Side-chain substitutions in a minibinder against ThiQ

Our target is the thiamine import ATP-binding protein ThiQ, from an unclassified Marinobacterium.

Here is its sequence: MSNNLGLQINNLIVSYPDWEYCYDLYVPDQSRVALLGQSGIGKTTLLLAIAGFAPIKSGEVRFNDQVITDQPPEERPVAMLFQEDNLFEHLTIQQNLRLGLDKRQNPDKRIQEAMQELDLLGYLNKMPNQLSGGQRQRIGIIRTLLRPEPIIVLDEPLTGLDSETKQKVLDWIDRQLTEQQKMLIMVTHQRSEAERLRCEIKSV

And here is the 72-residue minibinder we start from: MTAAELLKAIRKAGKDKDKKELRKLEKEFLKVLAEFMKMYDDDGDDDGADELLKIHAQLDEARVLLKEYLAQ

A model of the two together, with the target as the first chain:
């Protein structure tokens, strides 16, 4: 028996009609884990299972002393960046960013600082379809990292960003995780991204 | 309808693979979101902040599930 703090994935079997996967993973509290390699259904499925979107056949997901296996996504302590479709298409960027933020944490200031740091000032009143794919990706990352949940899950978050922009985003992510004392589980095919965020690299 | 009721309806329609109902619920999602945006702009206290975060989480899940189920 272990009383380790953090996220525990214990013999978790995710089962779809044509296939299933079994997962074991431990992410210590406030630590960062990267699942390295080319994108595959198994890694995304694990992230969806942590976030509560995957059909669980058996096993357990535990956060600290609480079993969360049967909690629906909206009750889980998890903020997830999906590979695509992370924004409400009919809301402005400002609206997208404000909705998920805790009003007690000065959301307008946090939004403005993040937008400035990631070279997106001037886009707050734009609609998502007025932004490039790379701009939308950075907005999705901002929305995810500013949320109050303690566990951040990122599915290939930096794909499509040029090298200079990628470094700015990585530095910003690192600072947010540190300042807010958050856990990270990230899928990436680039070891340098995992190393820049100081992730432990694990296999699943 | 509330965000919680919308989310329940989406889960049921998704389980039943009822794409006609899912498309109807997609339209309803936009109405619920518009009503939430009006409430969000007017609410400023801490008790309201927790409720708004809950409703946002329900709407974000609804958005994701609608996308996933309609793609199947």
């Amino acid at each position: 028996m272990s009383n380790n703090l953090g996220l525990q994935i214990n013999n978790l079997i995710v089962s779809y009609p044509d296939w299933e996967y079994c997962y074991d993973l431990y992410v210590p509290d406030q630590s960062r884990v990267a699942l390295l390699g080319q994108s595959g259904i198994g890694k995304t499925t694990l992230l969806l299972a942590i976030a509560g979107f995957a059909p669980i056949k058996s096993g357990e997901v535990r956060f600290n002393d609480q079993v969360i296996t049967d909690q629906p996504p909206e009750e889980r302590p998890v903020a997830m960046l999906f590979q695509e479709d992370n924004l409400f298409e009919h809301l402005t960027i400002q609206q997208n960013l404000r909705l998920g933020l805790d009003k007690r944490q000065n959301p307008d200031k946090r939004i403005q600082e993040a937008m400035q740091e990631l070279d997106l000032l001037g886009y707050l009143n734009k609609m998502p379809n007025q932004l490039s794919g790379g701009q939308r990706q950075r907005i999705g990352i901002i929305r995810t990292l500013l949320r109050p949940e303690p566990i951040i899950v990122l599915d290939e978050p930096l794909t499509g960003l040029d090298s200079e922009t990628k470094q700015k985003v990585l530095d910003w992510i690192d600072r947010q995780l540190t300042e807010q004392q958050k856990m990270l589980i990230m899928v990436t095919h680039q070891r340098s991204e995992a190393e820049r965020l100081r992730c432990e690299i694990k296999s699943v | 309808m509330t965000a919680a009721e919308l989310l329940k309806a989406i889960r049921k329609a998704g389980k039943d693979k009822d794409k006609k109902e899912l498309r109807k619920l997609e339209k309803e999602f936009l109405k619920v979101l518009a009503e939430f945006m009006k409430m969000y702009d007017d609410d400023g206290d801490d008790d309201g902040a927790d409720e708004l975060l809950k409703i946002h989480a329900q709407l974000d899940e609804a958005r994701v599930l609608l996308k996933e189920y309609l793609a199947q």

Every structure and outcome that follows is a computed prediction, and none comes from an experiment.

We begin with D45N/R63L, and the modelled interaction gets much stronger. In the binder's third helix, R63 lies against target N86, L87 and F88, close to the like charge of target R143. Leucine keeps N86 and F88 and removes that charge. Binder position 45, in a loop, has no lasting contact either way, although its neighbour D46 shifts from target R104 to a salt bridge with target K103. Relief of repulsion might contribute, as might the altered loop, but we cannot separate them. This candidate becomes the reference, the best design so far, on which we build and against which we compare.

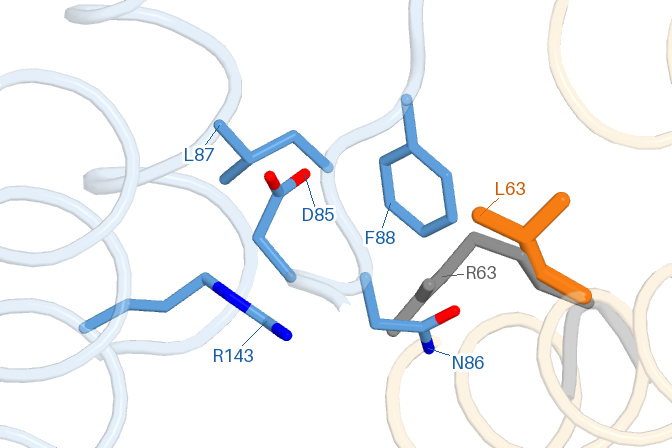
R63L is shown near target N86, F88 and R143, with the old side chain gray, the new one orange and target residues blue. Throughout, dashed lines are the polar contacts of just the one model drawn; only those that persist from model to model count as bonds in the text.

With L33V/D50Q, computed binding goes down sharply. Binder L33, in the second helix, rests on target F88 and L91, whereas the shorter valine touches H90 instead. In the third helix, glutamine gives up the salt bridge from binder D50 to target R104 and only grazes that arginine. Either the lost hydrophobic packing or the lost charge pairing could be responsible, and we keep neither substitution.

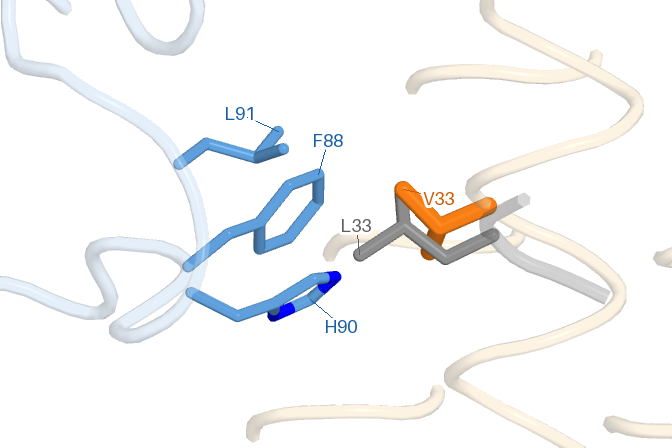
L33V is shown with target F88, H90 and L91.

The next candidate, L53F/L59F, is predicted to be highly damaging. Both positions are in the binder's third helix, where L53 fits against target L101, D102 and P148, and L59 just brushes target F88. With the phenylalanines in place, the model finds no reliable binding arrangement. The rings may be too bulky, but we have no new contacts to check that against. The reference stands.

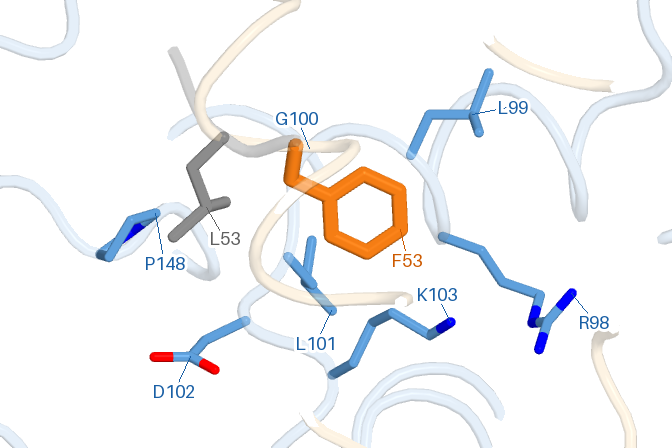
L53F is laid onto the earlier design's pose, near target L101, D102 and P148.

Now take H56A on its own: the modelled interaction gets far weaker. This third-helix histidine touches target F88, L99 and G100 and hydrogen-bonds to target R147. Alanine has neither the reach nor the polar atoms for that job, and the binder can no longer be placed with confidence. We can infer that the site needs more than a methyl group, and histidine stays.

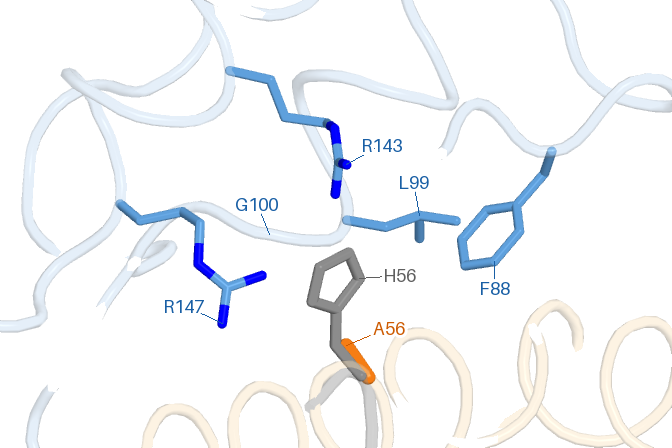
H56A is overlaid on the earlier pose, with target F88, L99, G100 and R147.

M37V, in the second helix, is predicted to be beneficial. Methionine contacts target L91, Q95 and L99. Valine lets go of Q95 while keeping the leucines, and binder D41, a turn along the helix, gains a salt bridge to target R98. Perhaps a compact hydrophobic side chain serves this patch with less flexibility to lose, while letting its neighbour settle into a charge pair. We carry V37 forward in the new reference.

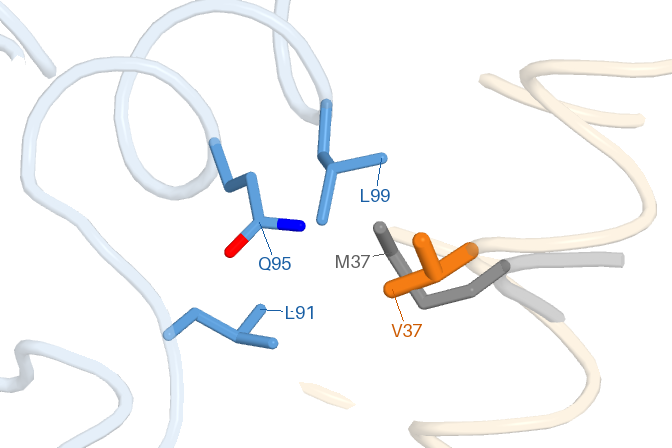
M37V appears beside target L91, Q95 and L99.

For H56Y/Q58K, computed binding is essentially unchanged. Tyrosine preserves the histidine's packing on target L99 and G100, adds packing on F88 and R147, and hydrogen-bonds to target R143 in place of R147. Nearby in the third helix, binder residue 58 leans on target E74 as either glutamine or lysine. One polar ring seems able to stand in for another, but without a gain the reference remains as it is.

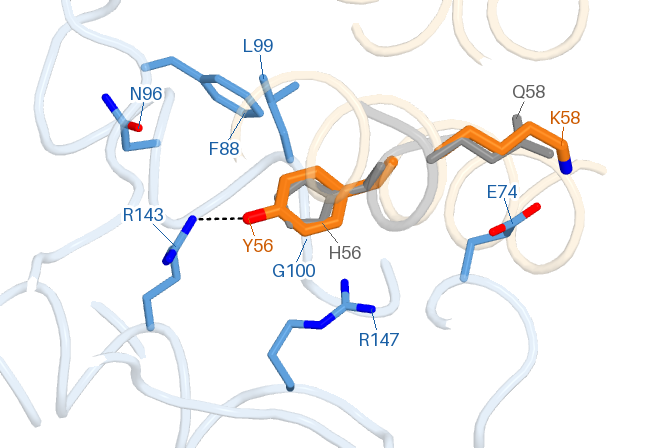
H56Y/Q58K is drawn with target E74, F88, L99, R143 and R147.

L33W/Y40W is predicted to be strongly deleterious. In the reference, binder L33 covers target F88 and L91, while binder Y40, further along the second helix, lies against target R98, L99 and K103 and hydrogen-bonds to the backbone of R98. The candidate docks differently, with W33 against target Y16, T44 and L48, and W40 against target I41. The original site may not accommodate both large rings together, and we set the pair aside.

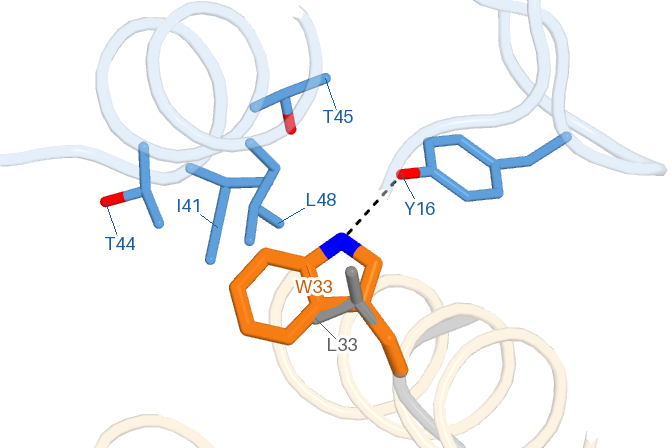
L33W is shown near target Y16, T44 and L48, with the old binder laid onto the new pose.

When we make L59N, computed binding drops steeply. Binder L59 has only a glancing contact with target F88, yet asparagine leaves the model without a dependable pose. The contacts do not explain so large an effect. One possibility is that leucine supports the binder's own fold, since asparagine is polar and a poorer helix former. Leucine is retained.

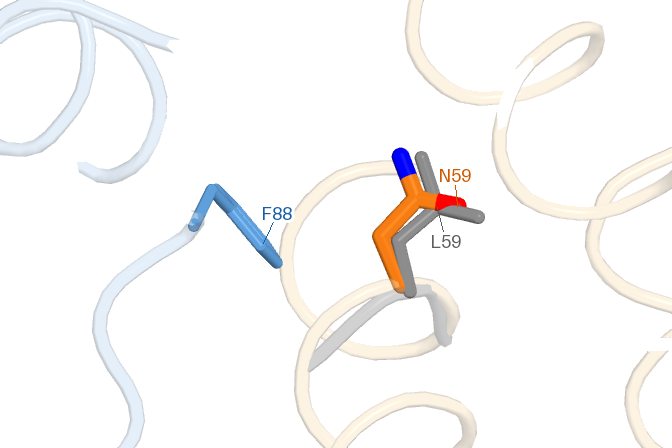
L59N is placed on the earlier pose beside target F88.

D60Y, also in the third helix, is predicted to be very damaging. The aspartate forms a salt bridge with target R143 and hydrogen-bonds to target N86. Tyrosine removes the charge and adds a large ring, and no trustworthy complex emerges. A small acid plausibly suits this positively charged spot better, so the reference keeps D60.

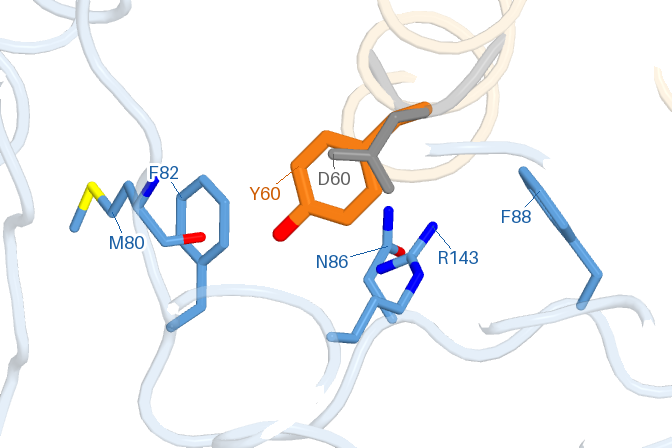
D60Y is superimposed on the earlier pose, among target F82, N86, F88 and R143.

With L33R/D50A, the modelled interaction gets much weaker. Arginine brings a charge to where binder L33 meets the hydrophobic target residues F88 and L91, and alanine cannot reproduce the salt bridge from binder D50 to target R104. Both are reasonable suspects, though the candidate's placement is too uncertain to tell us more. Neither goes forward.

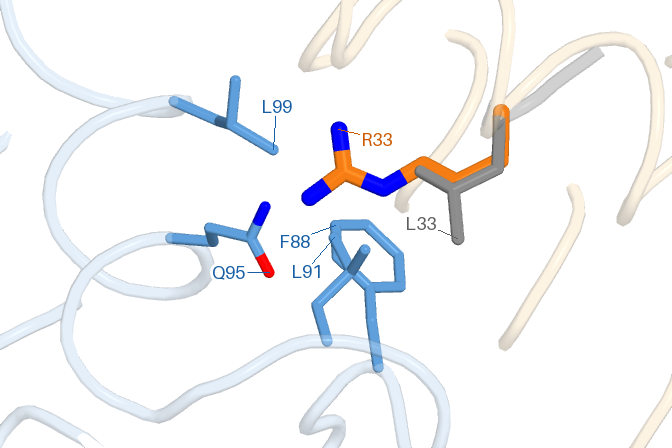
L33R is laid onto the earlier pose, with target F88, L91, Q95 and L99.

Next comes L63R/E68R, which is predicted to be advantageous. The restored binder R63 keeps leucine's contacts with target N86 and F88, adds L87, and hydrogen-bonds to the backbone of target D85, despite again sitting near target R143. Binder D60 trades its hydrogen bonding to target N86 for packing on F88. Position 68, late in the third helix, makes no persistent contact before or after, though reversing its charge could act at a distance.

Notice that opposite substitutions at position 63 have each appeared in a favorable pair. We therefore cannot say that leucine or arginine is preferred, and the accompanying substitutions may matter more than their contacts suggest. This candidate is our new reference.

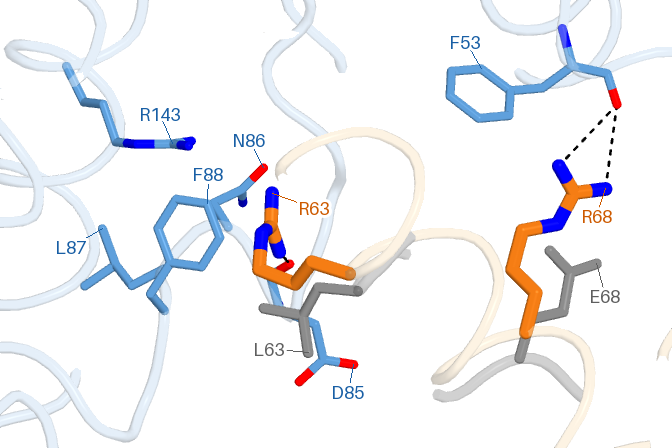
L63R/E68R is shown with target F53, D85, N86, F88 and R143.

Computed binding falls a long way with L33W/E61Y. Tryptophan still reaches target F88 and L91 and adds L99, but binder V37 loses its hold on target L91. In the third helix, tyrosine keeps the packing of binder E61 on target F53 and P73, while giving up a hydrogen bond to the backbone of target E74. The salt bridge from binder D60 to target R147 also disappears. The added bulk may disturb the surrounding fit, and the reference is unchanged.

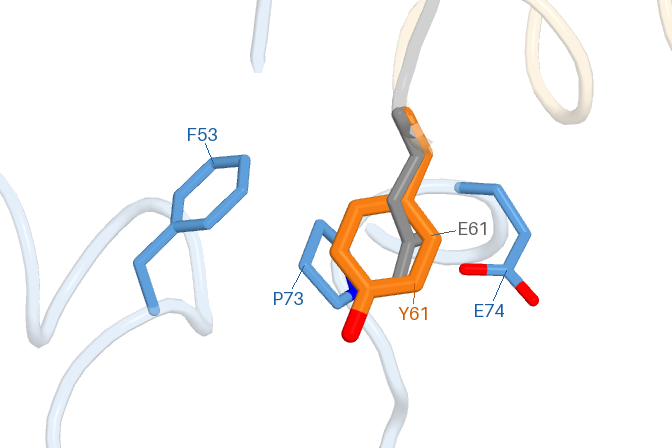
E61Y appears with target F53, P73 and E74.

H56D/D60Y is predicted to be deleterious. Aspartate at binder position 56 loses contact with target G100 but takes over the salt bridges to target R143 and R147 that binder D60 makes in the reference. Y60 settles against target F82, N86, F88 and R143. The penalty is milder than for D60Y alone, which suggests that the relocated acid partly compensates, although the references differ. We stay with H56 and D60.

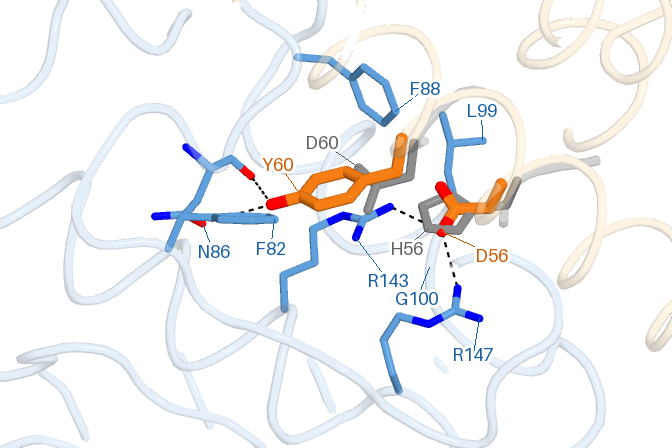
H56D/D60Y is drawn among target N86, F88, L99, R143 and R147.

The candidate H56Y/R68M is predicted to be neutral. Tyrosine again extends the histidine's packing to target F88 and R147 and hydrogen-bonds to target R143, while binder D60 loses its salt bridge to R147. Those effects may cancel. Methionine at binder position 68 only skims target F53, where arginine has no steady contact. We keep the reference.

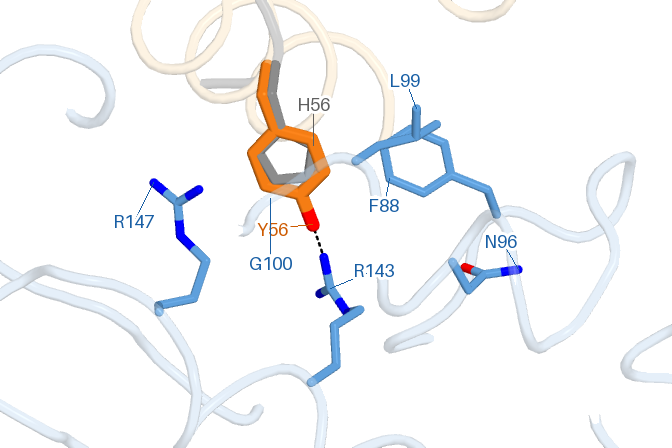
H56Y is shown with target F88, L99, G100, R143 and R147.

In the loop between the binder's second and third helices, D43E/D46R is predicted to be tolerated, with no real change. Binder D43 makes a backbone hydrogen bond to target K103, and binder D46 touches target R104. Neither replacement holds a contact, which suggests that these loop interactions contribute little. The substitutions are not adopted.

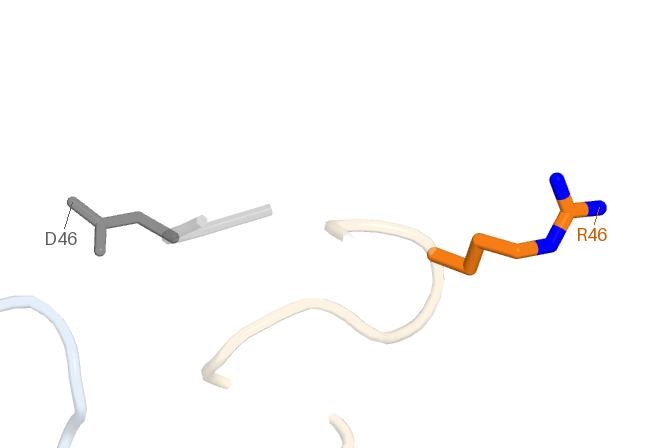
D46R is shown with the old binder laid onto the new pose and no target residue close enough to draw.

With F29I alone, the modelled interaction gets far weaker. This second-helix phenylalanine sits against target F88, and isoleucine makes no stable contact with the target. Binder D60 also loses its packing on F88 and its salt bridge to target R147. The aromatic ring probably provides reach and a flat surface that help seat this part of the interface, so F29 remains.

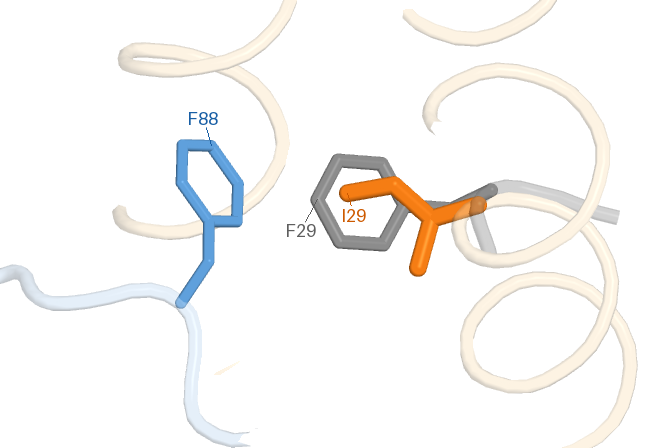
F29I appears beside target F88.

For D50Y/H56Y, computed binding holds level, and the reference stays. Binder Y56 makes the familiar exchange, hydrogen-bonding to target R143 as binder D60 loses target R147. Y50 abandons the salt bridge to target R104 and finds no steady partner. That bridge therefore looks dispensable, at least here, which points toward position 33 as the likelier cause of the losses with L33V/D50Q and L33R/D50A.

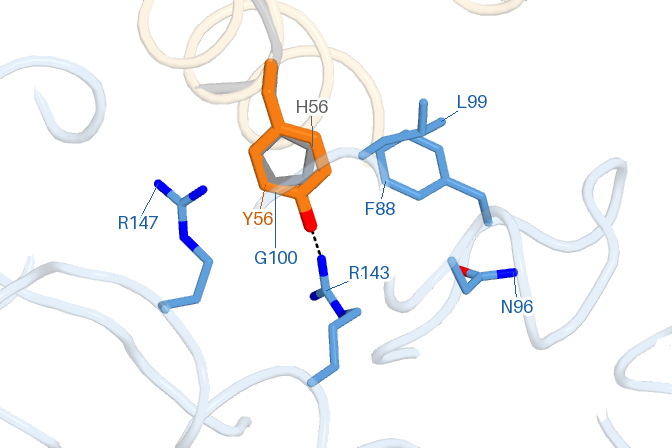
H56Y is drawn near target F88, N96, L99, R143 and R147.

The best design overall is the reference established by L63R/E68R. It differs from the start by M37V/D45N/E68R, its predicted binding is much stronger, and its interface is modelled with confidence.

Its sequence is: MTAAELLKAIRKAGKDKDKKELRKLEKEFLKVLAEFVKMYDDDGNDDGADELLKIHAQLDEARVLLKRYLAQ

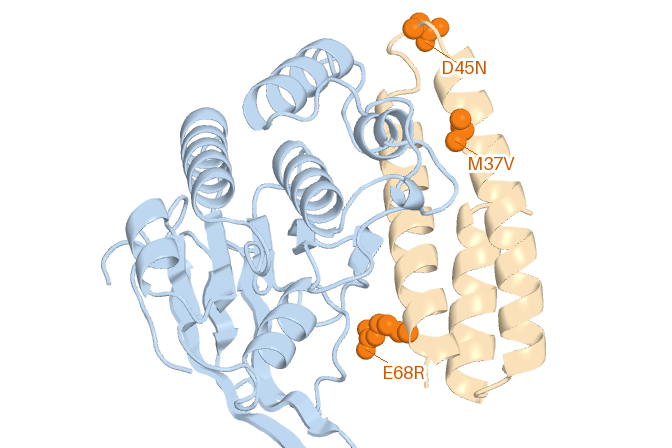
The whole final complex has the target in pale blue, the binder in pale orange and the side chains of M37V/D45N/E68R as orange spheres.

So what does ThiQ want from a binder? The predictions favor a second helix that covers target F88, L91 and L99 with well-fitted hydrophobic side chains: an aromatic ring at binder position 29, leucine at 33 and a compact valine at 37, with Y40 and D41 engaging target R98. On the third helix, they favor a small acid at 60 facing target R143 and R147, a polar ring such as histidine or tyrosine at 56, and leucine at 59 despite its slight contact. Binder L33, Y40, L53 and E61 look worth keeping, though each is varied only in pairs. There appears to be more freedom at binder positions 43, 46, 50 and 58, and the choice at 63 is unresolved.

The predictions argue against isoleucine at binder position 29, trimming 56 to alanine, putting asparagine at 59 and replacing the acid at 60 with a large ring. With less certainty, they also disfavor shrinking or charging position 33 and adding bulk at 33, 40, 53, 59 or 61.